The target is a DNA-binding MarR family transcriptional regulator from Luteimicrobium subarcticum, and the binder is a nanobody, numbered sequentially along its chain. Every structure here, and every gain, loss or tie, is computed rather than measured.

Target: MQDAVERTDVSSAPPVASAVAAARLARTVHRVDTLLDDRFRMVTHGGLTRRHWQLLTVLVDGVSDAETTTGVLRGYEPELADLVRRGWVVEDAGLRVTVEGSARYQEAIDEVVASREAAVDGIGADELAVAVDVLRRIAANLEK

Starting nanobody: EVQLVESGGGLVQAGGSLRLSCVASGIIFVLHAFAWYRQPPGNERDWVATIDNFSSVYADSVKGRFTVSRDNAKNTLYLQMNSLEPEDTATYYCWDDDSEIWGQGTLVTVSS

Modelled complex:
């Protein structure tokens, strides 16, 4: 009785109930993150990771300055070497994406879009926005 | 320092159009996802649209009327708002999903 009335006026939950909900959330978030990452690698067919993708995106963009490009590359040496080995990137008076690299990048975009549409089938955009907002707020609490 | 600066707000008649801009600095723009939010007078901040390198997603209330886009060369995010209605009156904010920084907002007033 007393707890129910105070909950309508004060936004707080019993510590045990909140801790259980937080633990269930953490496992679910981890599982979704893992599944999304695995699917990204599968749909790109060549084992392209998010780091390969980031590197290709900066190089394909073509408008990033040399300092920005160098900063990204400094942590991505294995990915760059792999893209060069695949023939998707060449060092020719600087780094550039080859015709094949560009085509494979575009294929990856199309497959990721299709994969994301499948992943959220039956889930509204507004529902997803609420979910993201809740996760953002939880992250802010943890950073306190 | 990451900064987002919105512009393009103003007074517009119902049925009209307006384009908002958000200029970003201090980030590797091409690698970030961005969103637009709006806060109607006396209300909470509502999600409007999100854009990343793959796709754009819209709230149901603006779908078909609003378009989010980006210009990587200018580090600028855009919101094109068409067929505006008085209910679209709000302060519009851009949000950088990766750095978790808000802009200062730009006021849009739609008169009947």
């Amino acid at each position: 009785m007393q707890d129910a009335v105070e909950r309508t006026d004060v936004s707080s939950a019993p510590p045990v109930a909140s801790a259980v909900a937080a633990a269930r959330l953490a496992r679910t978030v981890h599982r979704v993150d893992t599944l999304l990452d695995d699917r990204f690698r599968m749909v790109t067919h060549g084992g392209l990771t998010r780091r390969h993708w980031q590197l290709l995106t900066v190089l394909v963009d073509g408008v990033s300055d040399a300092e920005t490009t160098t900063g990204v590359l400094r942590g991505y040496e294995p990915e760059l070497a792999d893209l060069v080995r695949r023939g998707w990137v060449v060092e020719d008076a600087g780094l550039r994406v080859t015709v094949e690299g560009s085509a494979r990048y575009q294929e990856a975009i199309d497959e990721v879009v299709a994969s994301r549409e499948a992943a959220v089938d039956g889930i509204g955009a507004d529902e997803l926005a609420v979910a993201v907002d809740v996760l953002r707020r939880i992250a802010a609490n943890l950073e306190k | 320092e990451v900064q987002l600066v919105e512009s393009g707000g103003g007074l517009v008649q119902a049925g009209g159009s307006l384009r908002l801009s958000c200029v970003a600095s201090g980030i590797i723009f091409v690698l970030h996802a961005f969103a637009w939010y709006r806060q109607p007078p006396g209300n909470e901040r509502d999600w409007v649209a999100t854009i990343d390198n793959f796709s754009s997603v819209y709230a149901d209330s603006v779908k078909g009327r609003f378009t989010v886009s980006r210009d990587n060369a200018k580090n600028t995010l855009y919101l094109q708002m068409n067929s505006l209605e008085p209910e679209d009156t709000a302060t519009y904010y851009c949000w950088d999903d990766d750095s978790e920084i808000w802009g200062q907002g730009t006021l849009v007033t739609v008169s009947s």

In the starting model, CDR1 residues I28, V30 and L31 cover the target's Q54, T57, V58, D61, T68 and V72. In CDR2, D52 forms a salt bridge with target R116, while F54 rests against target I109, V112 and R116. Framework W47 lies on target A125 and A129, and binder D60 and N72 hydrogen-bond to target D126 and D61, respectively. In CDR3, W95 and D97 meet target R136.

## Round 1

I28H is predicted to destabilize the complex severely. Binder I28 sits against target T68 and V72, whereas the histidine variant has no reliable pose. A polar ring is probably a poor substitute for an aliphatic side chain on this small, largely nonpolar patch.

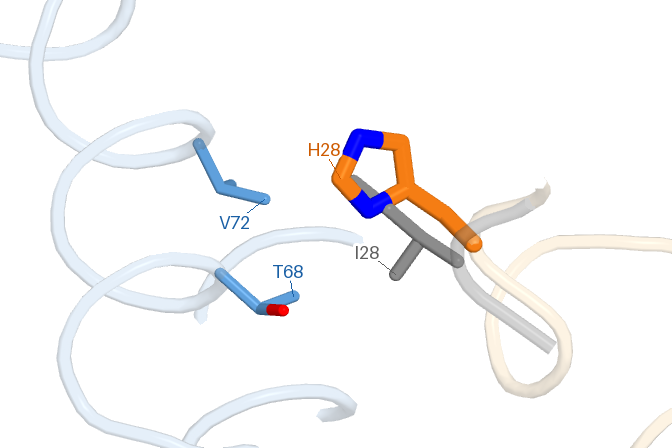
I28H, overlaid on the earlier pose near target T68 and V72, with the old side chain gray, the new one orange and target residues blue. These views use one predicted model apiece and draw its polar contacts as dashes; the description keeps to bonds found in a majority of the models.

## Round 2

With Y58W, the binder is expected to hold the target less firmly. Y58 in CDR2 only grazes target A125, and the variant cannot be placed with confidence. So faint a contact does not explain the loss.

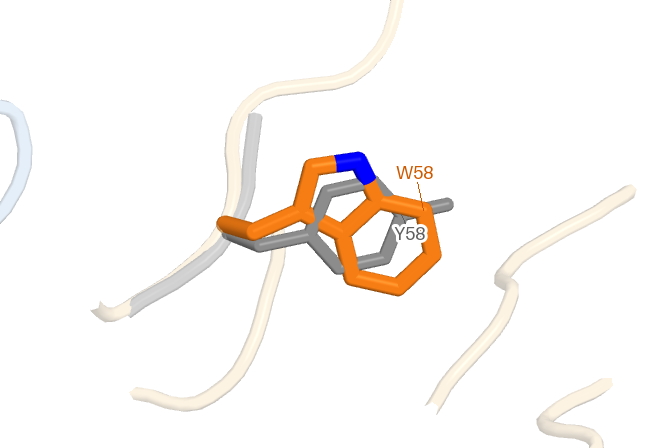
Y58W, overlaid on the earlier pose, with no target residue near enough to draw.

## Round 3

Versus the running best, the D52P variant is predicted to be a far weaker binder. Proline removes the carboxylate that pairs with target R116, and no dependable pose remains. The missing salt bridge is a likely cause, though proline may also distort CDR2.

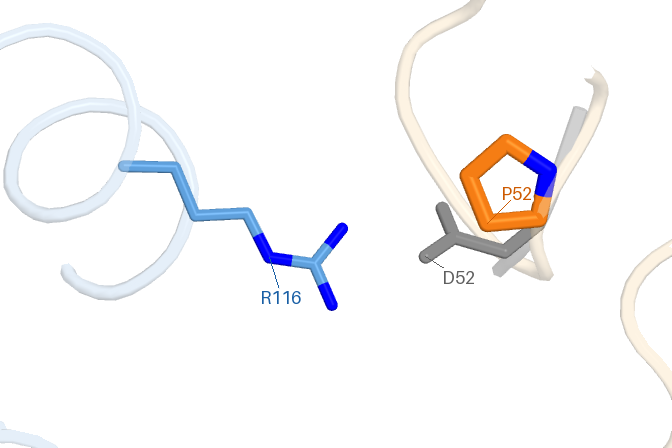
D52P, overlaid on the earlier pose beside target R116.

## Round 4

S55R comes out as a predicted setback. Binder S55 makes no lasting target contact, and with arginine the docking becomes uncertain. A positive charge near target R116 may be unwelcome.

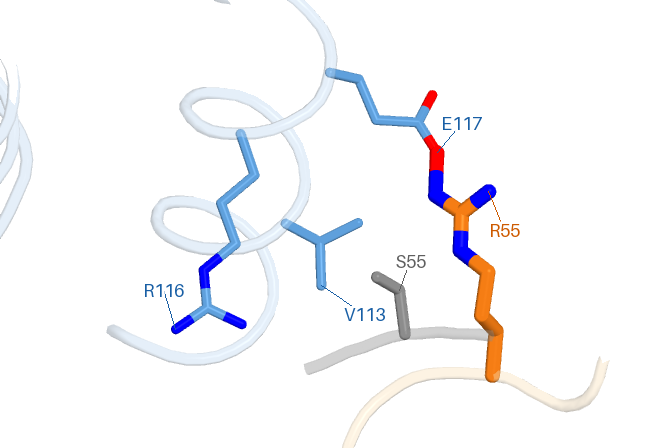
S55R with target V113, R116 and E117.

## Round 5

Carrying L31R/N53Y/Y58V, the binder forms a much weaker modelled interaction than the running best. Binder L31 nestles against target Q54, T57 and V58, while binder N53 and Y58 just brush target T57 and A125. The variant has no trustworthy pose. A charge in the leucine's place is a plausible culprit, but the three mutations cannot be separated.

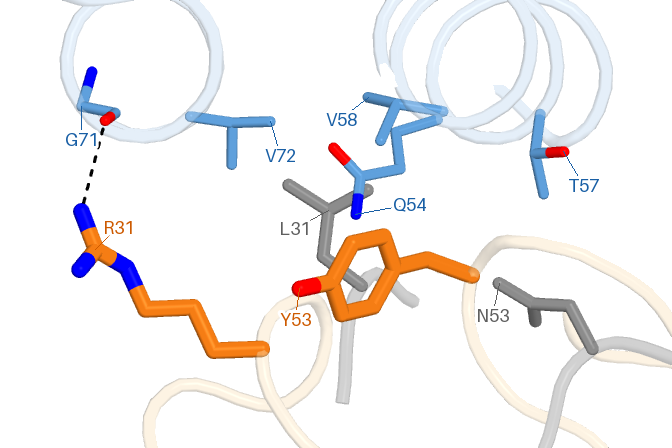
L31R and N53Y with target Q54, T57, V58, G71 and V72.

## Round 6

Should S55Q be made, recognition of the target is predicted to improve. Where serine has no steady partner, glutamine leans on target V113 and hydrogen-bonds to target R116. It seems long enough to reach both, with a neutral amide that can accept a bond from arginine. S55Q joins the running best.

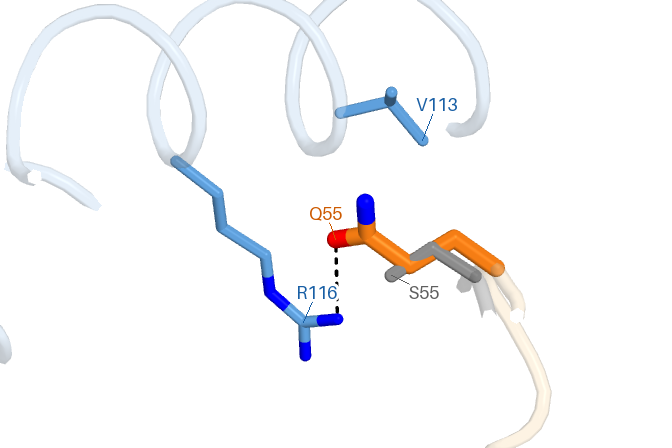
S55Q with target V113 and R116.

## Round 7

Q55Y strongly destabilizes the computed complex. The glutamine's contacts with target V113 and R116 give way to an uncertain pose. Tyrosine can also hydrogen-bond, but its rigid ring may be unable to put the hydroxyl where the amide sits.

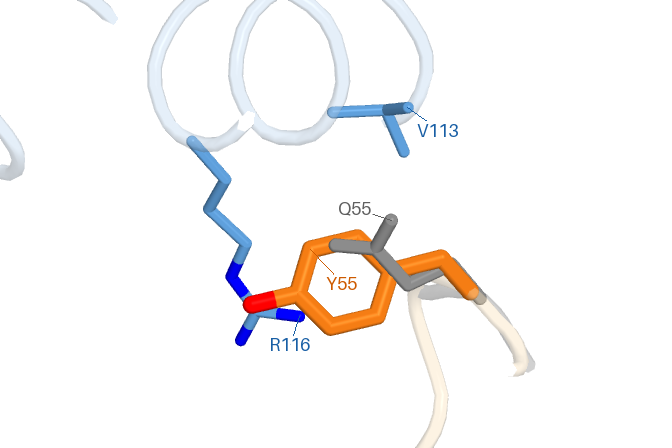
Q55Y, overlaid on the earlier pose near target V113 and R116.

## Round 8

With I28V/V30G/L31E, the predicted hold on the target is far looser. These CDR1 residues ordinarily cover target T68, V72, T57, D61, Q54 and V58, and the variant finds no convincing placement. Together the mutations strip away nonpolar surface and add an acid near target D61, which may explain the drop, though no single one can be blamed.

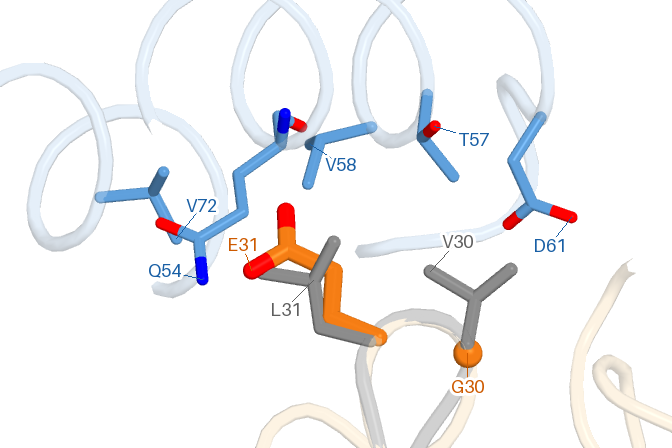
L31E and V30G, overlaid on the earlier pose with target Q54, T57, V58, D61 and V72.

## Round 9

Against the running best, Q55V is probably a much weaker binder. Valine cannot reproduce the glutamine's hydrogen bond to target R116, and the pose is again unreliable. Serine lacks that bond too yet supports a pose, so valine's branching may also fit the loop badly.

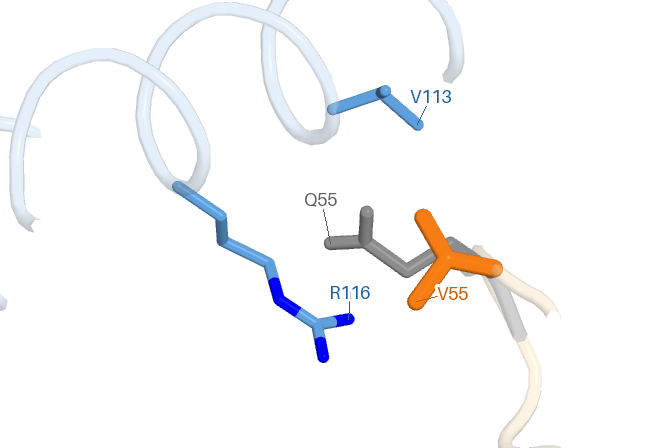
Q55V with target V113 and R116.

## Round 10

F54W/Y58E/W95Y amounts to a predicted improvement. Binder W54 keeps the phenylalanine's packing on target I109 and R116, gives up target W53 and V112, and adds a hydrogen bond to target Y105, presumably through its indole NH. Binder Y95 still lies against target R136 and now hydrogen-bonds to it, while E58 has no steady contact.

Elsewhere, binder N53 replaces N72 in bonding to target D61, and binder V30 and W47 reach target G62 and D126, respectively. The new hydrogen bonds may account for the gain, but credit belongs to the set, and all three mutations are carried forward.

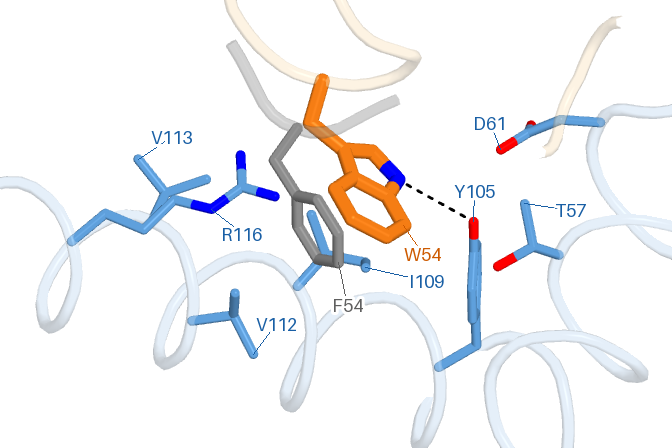
F54W with surrounding target residues, including Y105, I109, V112 and R116.

## Round 11

Carrying L31V, the binder roughly matches the running best in predicted strength. Valine retains target Q54 and T57 but no longer reaches target V58. Binder V30 loses target T57 and G62, and the bond to target D61 passes from binder N53 back to N72. A smaller aliphatic residue appears adequate, but with no gain, L31 stays.

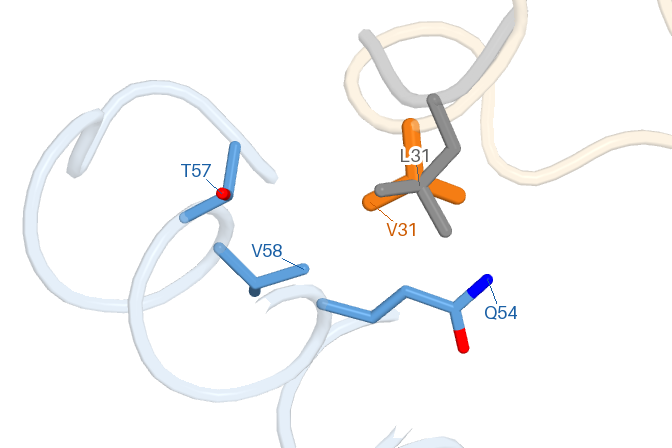
L31V with target Q54, T57 and V58.

## Round 12

With L31M/N53K/Y95R in place, recognition is expected to deteriorate. Binder M31 keeps target Q54 and V58 but loses T57. Binder K53 rests on target T57, giving up the asparagine's bond to target D61. Binder R95 still touches target R136, but a like charge replaces the hydrogen bond. Repulsion and lost contacts could both contribute.

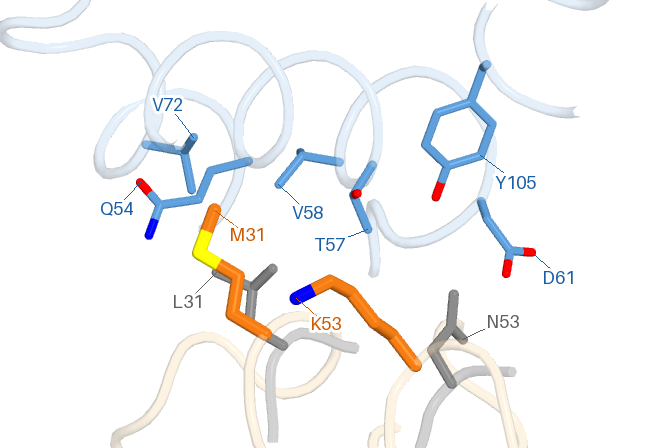
L31M and N53K with nearby target residues, including Q54, T57, V58 and D61.

## Round 13

A59G is predicted to stabilize the complex. Alanine and glycine alike only skim target D126, but neighbouring binder D60 regains the backbone hydrogen bond to D126 seen in the starting model. Glycine's flexibility may let the backbone settle into that position. A59G is kept.

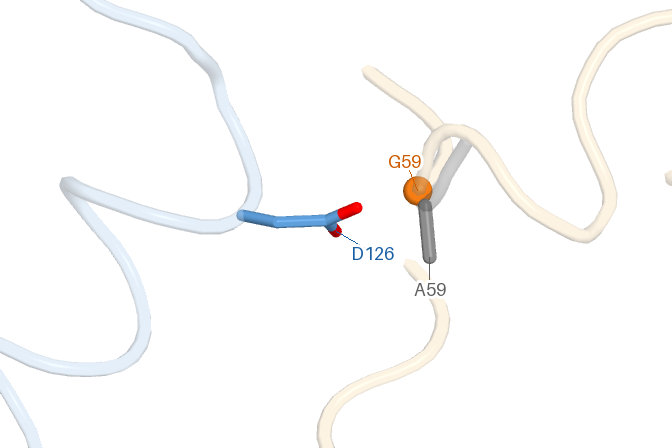
A59G with target D126.

## Round 14

With L31V/W54Y/Y95R, the binder grips the target less firmly in the prediction. Binder V31 again falls short of target V58, binder Y54 touches target I109 and R116 but lacks the bond to Y105, and binder R95 puts a positive charge beside target R136. Binder N72 also takes over target D61 from N53. Since L31V alone is about neutral in round 11, suspicion falls on the other two mutations.

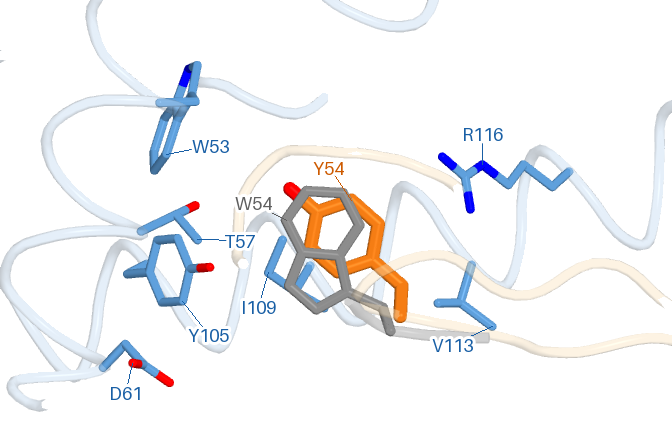
W54Y with surrounding target residues, including Y105, I109 and R116.

## Round 15

Relative to the running best, Y95N is probably about as good a binder. Binder Y95, which by now only packs against target R136, gives way to an asparagine that hydrogen-bonds to it. Binder E100 gains contact with R136, while binder Y37 loses its bond to that arginine, and binder V30 and N53 shed some packing. The exchanges seem to cancel, and Y95 stays.

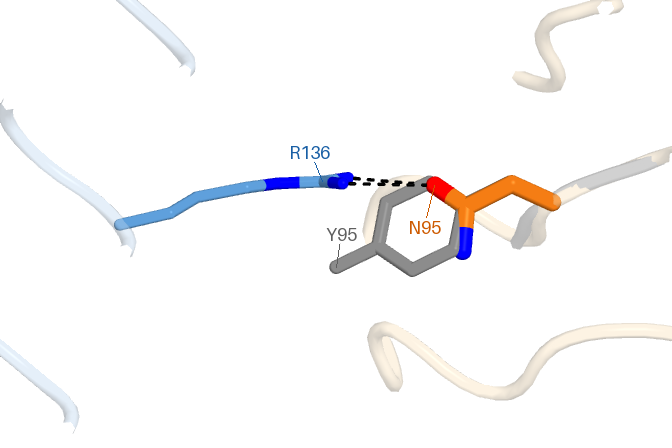
Y95N with target R136.

## The final design

The best design overall comes from round 13. It carries F54W/S55Q/Y58E/A59G/W95Y, has a confidently modelled interface, and is predicted to bind far better than the start.

Final nanobody: EVQLVESGGGLVQAGGSLRLSCVASGIIFVLHAFAWYRQPPGNERDWVATIDNWQSVEGDSVKGRFTVSRDNAKNTLYLQMNSLEPEDTATYYCYDDDSEIWGQGTLVTVSS

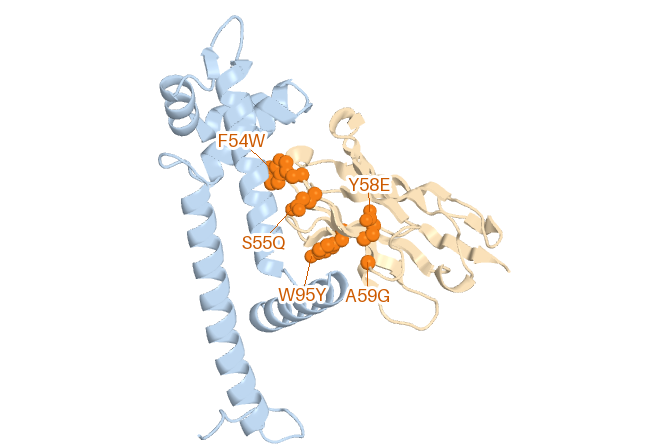
The whole final complex, with the target pale blue, the binder pale orange and side chains that differ from the start as orange spheres.

## What this target wants

The predictions favor aliphatic side chains at binder positions 28, 30 and 31, covering target V72, T57 and V58, with leucine or valine both acceptable at 31. In CDR2, they favor aspartate at 52 and glutamine at 55 to engage target R116, and glycine at 59, which seems to help binder D60 bond to target D126. Tryptophan at 54 suits target Y105 and I109, although its gain comes only in combination.

Against target R136, a neutral polar residue at binder 95, tyrosine or asparagine, serves about equally well. Binder N53 on target D61 and W47 on target A125 and A129 also support the modelled interface.

The predictions argue against histidine at 28, proline at 52, tryptophan at 58, and arginine, tyrosine or valine at 55. Charges at 31 and arginine at 95 also look unfavorable, though they appear only alongside other mutations.